The target is a STAS/SEC14 domain-containing protein from a Myxococcales bacterium.

Target sequence: MYVYDDSRHPLVIIHVSGSFTDAEIHRFMNDLRGLVDREEPHALIYDLAHAEIPRREVVMDMLRWTRELRVHHKALYEDRPDPIPTYTAYFMPGRLGSLLRFFEQMLPGIRNQQGYFDDIESAVAASEQALLRFGLDVPPAVLPRRRAGS

Starting binder sequence: MKSKKIFLLILVARLAFYSKDDVDPDDVMSLFEDLSDAVDEISSDSSEDKIKKAVAKKIKKFLKR

In silico complex, binder last:
Amino acid sequence: MYVYDDSRHPLVIIHVSGSFTDAEIHRFMNDLRGLVDREEPHALIYDLAHAEIPRREVVMDMLRWTRELRVHHKALYEDRPDPIPTYTAYFMPGRLGSLLRFFEQMLPGIRNQQGYFDDIESAVAASEQALLRFGLDVPPAVLPRRRAGS
Amino acid sequence: MKSKKIFLLILVARLAFYSKDDVDPDDVMSLFEDLSDAVDEISSDSSEDKIKKAVAKKIKKFLKR
Repeated sequence: MYVYDDSRHPLVIIHVSGSFTDAEIHRFMNDLRGLVDREEPHALIYDLAHAEIPRREVVMDMLRWTRELRVHHKALYEDRPDPIPTYTAYFMPGRLGSLLRFFEQMLPGIRNQQGYFDDIESAVAASEQALLRFGLDVPPAVLPRRRAGS
Repeated sequence: MKSKKIFLLILVARLAFYSKDDVDPDDVMSLFEDLSDAVDEISSDSSEDKIKKAVAKKIKKFLKR
């Protein structure tokens, strides 16, 4: 199951439960491309707590798409005189986030700020703080019940 | 333990995305499969250091290409 939650834009949350279907990976590609195309500061949370590896052909499609997105993202974000700040949070269970952080220190050229979290509330809080540092208002979460004058 | 390997997929995708040079998706897929195999060969009671060493070795080899 795939959910793109932009109800708190510019705070965006992507939820993945199980593996991507073919239809879901196409929606993911379109939604993420759309976010990149805004050319605006934002925070993106990947909720991967229940995510599973997709089948091999879907993984190949994701990797081909990543190559295309890289070219596009560079043209929009990296050759600018005024950089566009972004923040990315990964929510994964247990120690998977710390493993990812360990290996990503070996990668060349990481430009955006990112964080690794084992609970969703911490990922949200860090993302809200990043948006405040970017000078943006963060829409409040949807309350359990609506209150007059709130 | 299917979720145990999700970080490997994220890692190889980000490696390809942030690489200085254009990286063939087939090579990224091969790296992901090599990393997955290396992790599968490690006992579930093995230390995290064993996983770190095995994966780091494969990544370093890939980056020297």

The site spans two helical stretches of the target and the strands and loops beside them. One stretch presents nonpolar V59, M60 and L63 among the arginines R56, R64, R67 and R70. The other offers L96, L99, L100, F103 and M106, with E104 and the strand residues Y90, Q114 and Y116 forming a more polar patch nearby.

The binder is a 65-residue minibinder with three helices. Each trial mutates the best design so far, called the baseline, and is judged against it. All structures and outcomes here are computed rather than measured, and real binding may differ.

## Trial 1: K52M

K52M is predicted to reduce binding relative to the starting design. In helix 3, the binder's lysine lies against target L99, F102 and F103, and methionine keeps only L99 and F102. Binder I10 and L11 also lose touch with target L100, so the cost may come from looser packing along helix 1. The starting design remains the baseline.

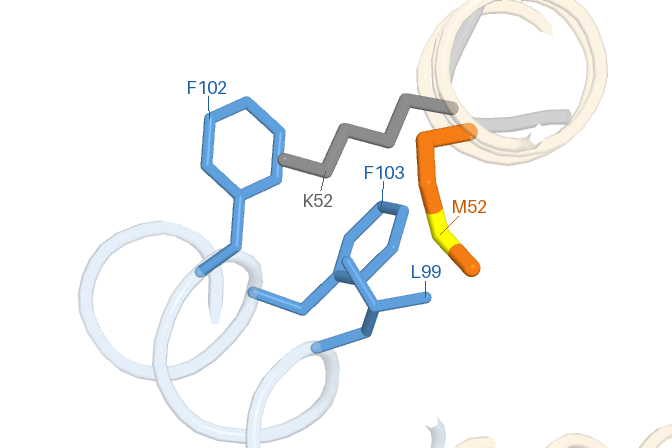
K52M beside target L99, F102 and F103, with the old side chain in gray, the new one in orange and target residues in blue. In every panel, a dashed line is a polar contact in that particular model; the text follows the consensus of the predictions, so the two can differ.

## Trial 2: F7M

With F7M in place, predicted binding is stronger than for the baseline. Methionine in helix 1 meets the same target residues as phenylalanine, namely L96, L99, L100 and F103, while binder I6 gains contact with target E52. A flexible side chain may settle into this nonpolar patch more easily than a rigid ring. F7M is carried forward.

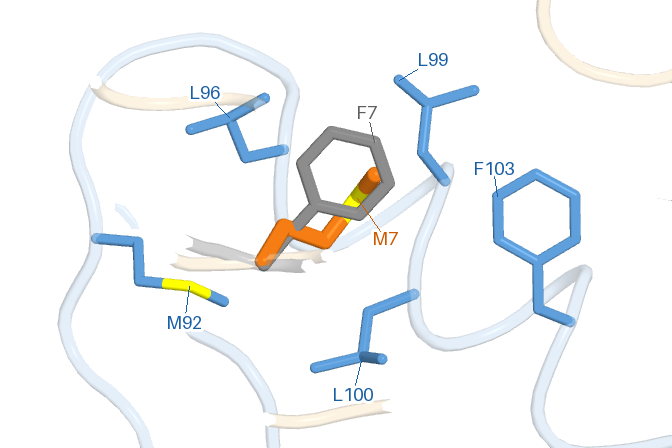
F7M with target M92, L96, L99, L100 and F103.

## Trial 3: L11H and I51K

The computed affinity of the L11H and I51K variant comes out far behind the baseline. In helix 1, binder L11 rests on target L100, F103 and L107, whereas histidine keeps L100 and hydrogen bonds to Y116. In helix 3, binder I51 grazes target L99 and F103, and lysine finds no lasting partner. The pose shifts, and binder M7 leaves target L99 and F103. Polar side chains probably suit this greasy surface poorly, though neither mutation is tested alone.

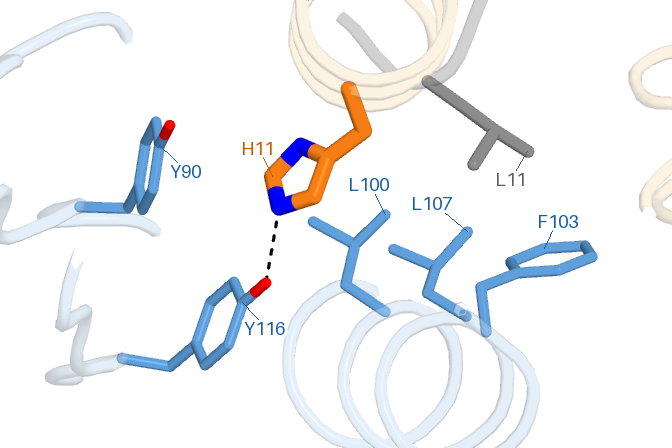
L11H with target Y90, L100, F103, L107 and Y116.

## Trial 4: D22N

The interface with D22N is expected to be far worse than the baseline's. Binder D22, in the loop after helix 1, forms a salt bridge with target R67, which neutral asparagine hardly reaches. The backbone hydrogen bonds from binder S19 and K20 to target R70 also disappear. Since the two side chains are similar in size, the negative charge seems to anchor this loop.

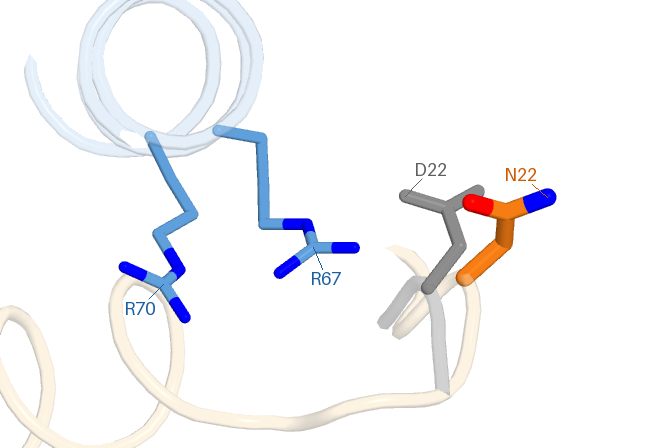
D22N with target R67 and R70.

## Trial 5: S19A

The modeled complex suggests that S19A loosens binding compared with the baseline. This loop position keeps its backbone hydrogen bond to target R70 and adds one to R67. However, binder K20 loses its bond to target R70, and binder D22 loses its salt bridge. The new backbone bonding apparently does not make up for those losses.

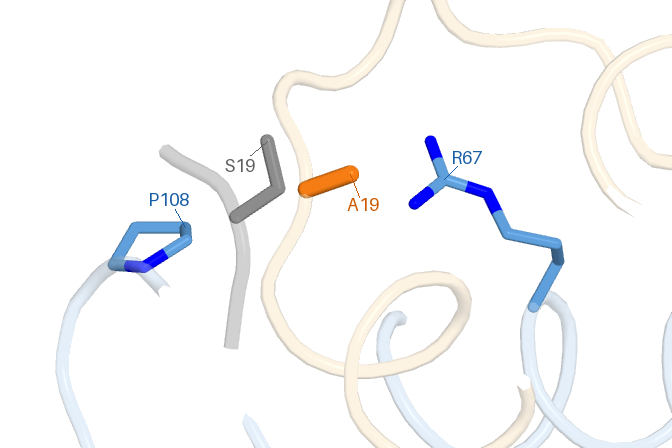
S19A with target R67 and P108.

## Trial 6: A16Q

A16Q does essentially nothing to predicted binding. Alanine in helix 1 only brushes target R70, while the longer glutamine hydrogen bonds to the backbone of target L63 and leans on T66. The cost of taking an amide out of water may offset the added contacts. The baseline still carries F7M alone.

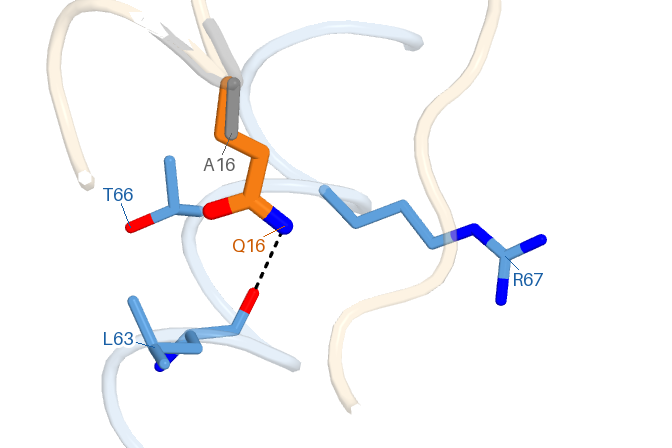
A16Q with target L63, T66 and R67.

## Trial 7: M7Y and S19L

With M7Y and S19L in place, modeled binding is far weaker than for the baseline. Tyrosine keeps target L96 and L100 but trades L99 and F103 for M92 and G97. Leucine in the loop behaves much as alanine does, bonding through its backbone to target R67 while the salt bridge from binder D22 is lost. Either the displaced packing or the rearranged loop could be responsible.

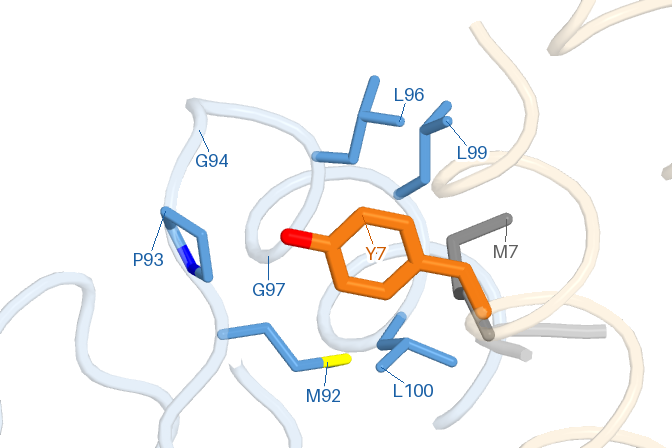
M7Y with target M92, L96, G97, L99 and L100.

## Trial 8: A13P and E48N

The predicted affinity of the A13P and E48N variant falls far behind the baseline. Binder A13 in helix 1 lightly touches target L63 and T66, and binder E48 in helix 3 sits against target L99. The variant cannot be placed reliably on the target, so its contacts are unknown. Proline within a helix breaks backbone hydrogen bonding and is the natural suspect, but its effect is not isolated.

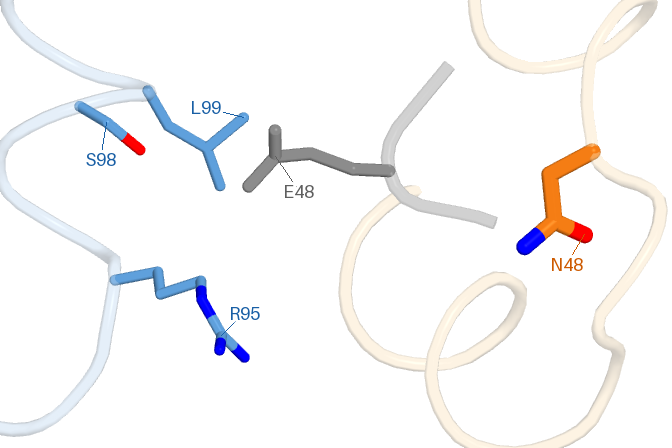
E48N, with the variant laid onto the baseline's pose, beside target R95, S98 and L99.

## Trial 9: K20D

K20D gives a modeled interface that is likely worse than the baseline's. In the loop, lysine's backbone hydrogen bond to target R70 gives way to an aspartate salt bridge with the same arginine. Meanwhile, target R67 loses both its bridge to binder D22 and its contact with binder P25. An extra acid looks suited to this basic surface, but it seems to upset a more useful pairing.

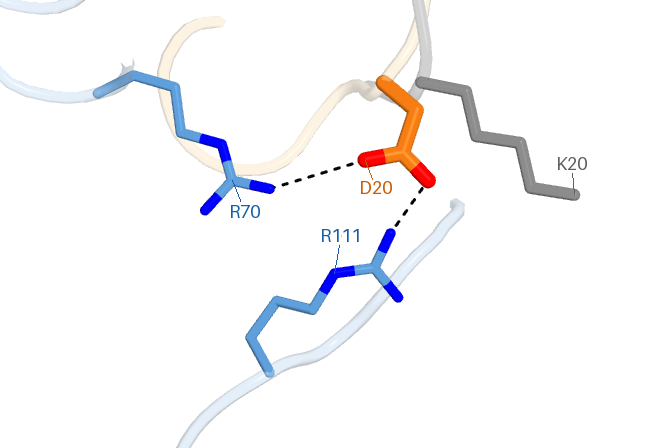
K20D with target R70 and R111.

## Trial 10: F17H and K52R

The modeled complex suggests that F17H with K52R loosens binding. Binder F17, late in helix 1, lies across target T66, L69, R70 and H73, and the smaller, more polar histidine gives up T66 and H73. Arginine at binder position 52 touches target L99 and F102, just as lysine does in the baseline. The contacts point toward F17H, although the pair does not settle it.

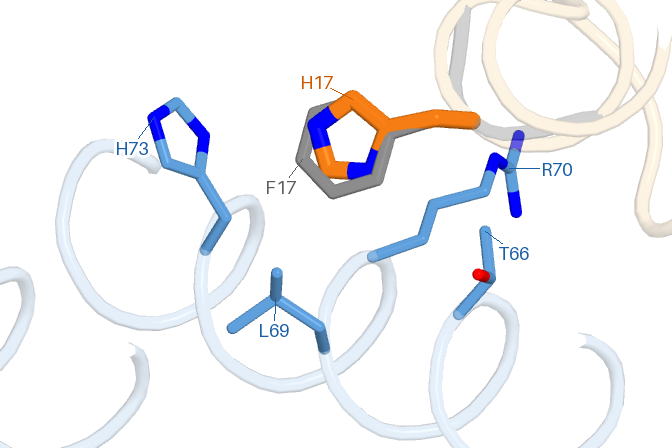
F17H with target T66, L69, R70 and H73.

## Trial 11: P25Y and A56V

P25Y and A56V together are predicted to reduce binding sharply. Tyrosine in helix 2 retains proline's contacts with target L63, R64 and R67, and valine in helix 3 adds target F102 and F103 to alanine's M106. Elsewhere, binder F17 loses target H73, and binder K20 loses its bond to target R70. Extra bulk at either position may disturb the fit, but the contacts do not readily explain so large a drop.

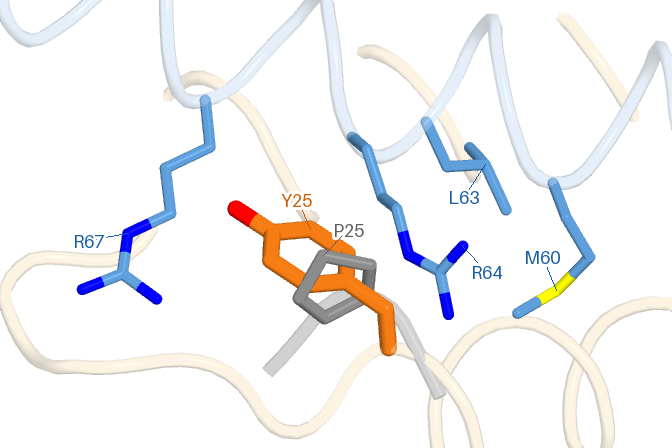
P25Y with target M60, L63, R64 and R67.

## Trial 12: D22L

With D22L in place, binding is expected to be far weaker than for the baseline. Leucine cannot form the salt bridge to target R67 and lies against R70 and V71 instead. Both a polar and a nonpolar neutral replacement now fare badly, which strengthens the inference that this loop position needs its charge.

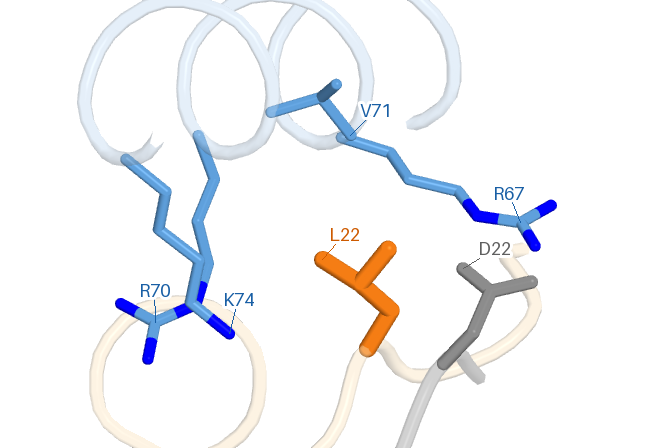
D22L with target R67, R70, V71 and K74.

## Trial 13: R14K and A16Q

The computed affinity of the R14K and A16Q variant comes out ahead of the baseline. In helix 1, binder R14 hydrogen bonds to target Y90 and Q114. Lysine leaves Y90, keeps Q114, and adds a salt bridge to target E104 and a hydrogen bond to Y116. Glutamine again bonds to the backbone of target L63, and it touches T66 and R67. Binder Y18 also gains a hydrogen bond to target Q114, and binder E48 reaches target R95.

Because A16Q alone makes no clear difference, the gain probably depends on R14K, by itself or in concert with glutamine. Lysine's compact charged tip may fit this polar patch better than arginine's broad one. Both mutations join the baseline.

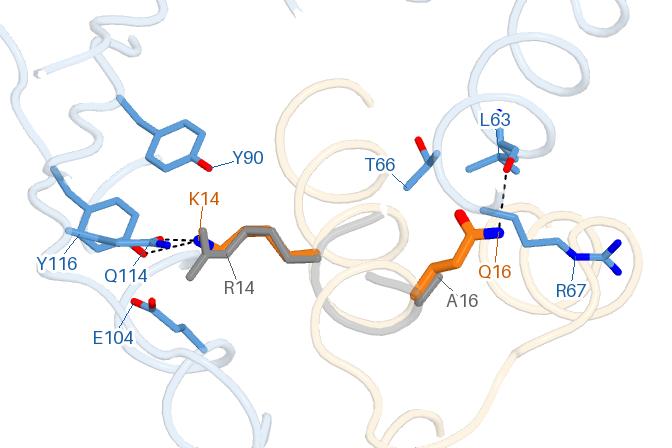
R14K and A16Q with target L63, T66, R67, Y90, E104, Q114 and Y116.

## Trial 14: V23P

The predicted interface with V23P is about as good as the new baseline's. Valine and proline at this loop position both make only glancing contact with target R67, so there is probably little to gain or lose. The mutation is not kept.

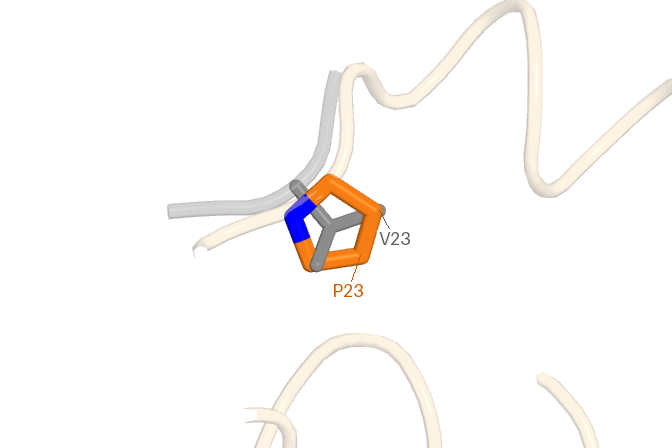
V23P, with no target residue close enough to be drawn.

## Trial 15: K14H and P25A

The modeled complex suggests that K14H with P25A loosens binding greatly. Histidine hydrogen bonds to target Y90 and E104 but lacks lysine's salt bridge and its bonds to Q114 and Y116. Alanine in helix 2 keeps target L63 and R64 while losing R67. Histidine is mostly uncharged and alanine is less rigid than proline, so either change could contribute.

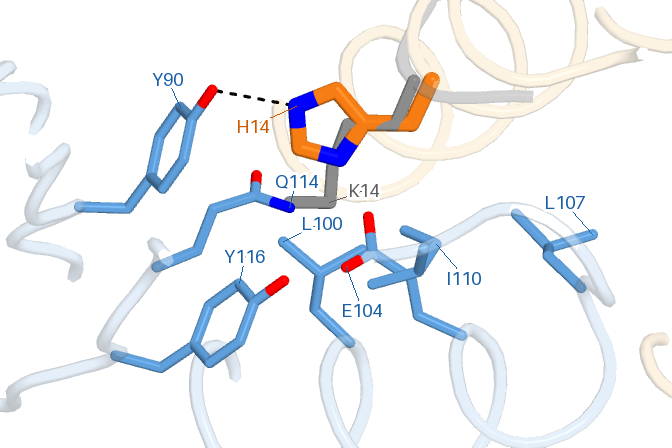
K14H with target Y90, E104, Q114 and Y116.

## Trial 16: D26E

D26E leaves predicted binding essentially unchanged. Aspartate in helix 2 scarcely reaches target M60, whereas the longer glutamate rests on it and forms a salt bridge with R64. Binder I59 gains target F103, but binder K4 and F32 lose target L96 and V59, respectively. These changes may cancel out, and the baseline stands.

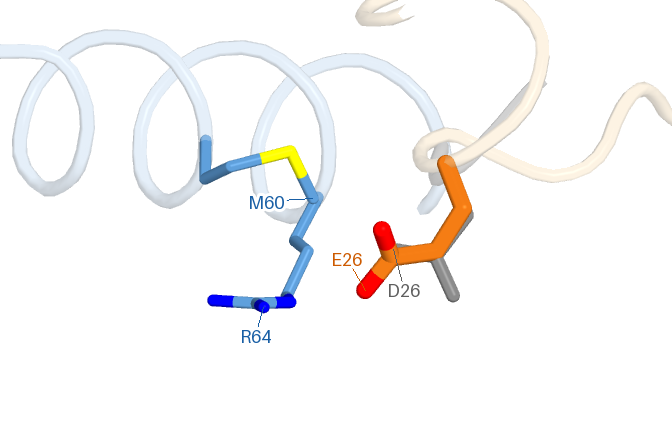
D26E with target M60 and R64.

## Trial 17: I6V and I59L

With I6V and I59L in place, computed binding is about the same as for the baseline. The shorter valine in helix 1 keeps target A51 and E52 but loses I53, while leucine in helix 3 adds target L107 to M106. These conservative changes appear to be tolerated as a pair, and neither is carried forward.

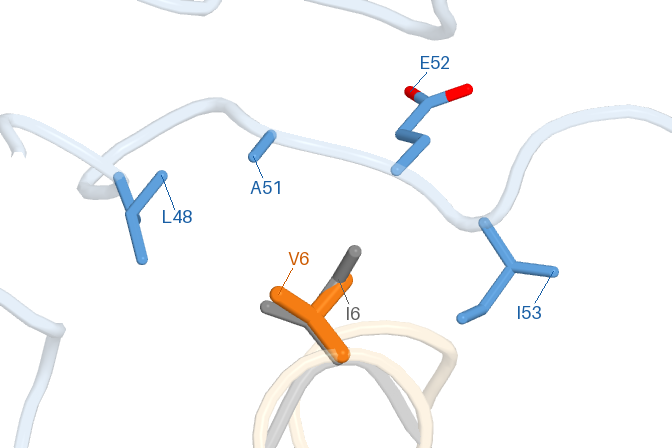
I6V with target L48, A51, E52 and I53.

## The final design and what the target wants

The best design overall comes from trial 13. It carries F7M, R14K and A16Q and is predicted to bind better than the starting design.

Final binder sequence: MKSKKIMLLILVAKLQFYSKDDVDPDDVMSLFEDLSDAVDEISSDSSEDKIKKAVAKKIKKFLKR

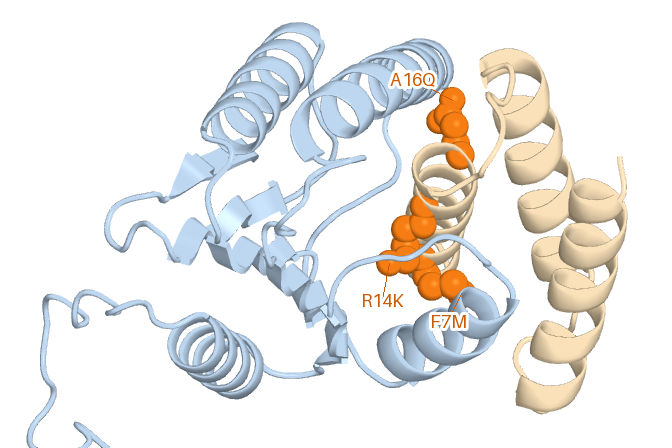
The final complex, with the target in pale blue, the binder in pale orange and the side chains of F7M, R14K and A16Q as orange spheres.

The predictions favor a nonpolar face on helix 1, with binder M7, I10 and L11 gathered around target L100. Flexible methionine is preferred to phenylalanine at position 7. Further along the binder, they favor lysine at 14 facing target E104, Q114 and Y116, at least alongside glutamine at 16, and probably a large nonpolar ring at 17 against target T66, L69, R70 and H73. Binder P25, V28 and M29 in helix 2 cover target L63, and helix 3 borders target L99 to M106, with lysine preferred to methionine at binder position 52.

The clearest predicted requirement is a negative charge at binder position 22, paired with target R67. Every variant seen to lose that salt bridge fares worse, including those mutated at nearby S19 or K20. The predictions also caution against polar residues at binder positions 11 and 51, proline within helix 1, and replacing P25, although that evidence comes from paired mutations. Extra contacts alone, as with A16Q or D26E, bring no clear predicted gain, so the favored route is to refine the fit of helix 1 while keeping the loop's hold on target R67 and R70.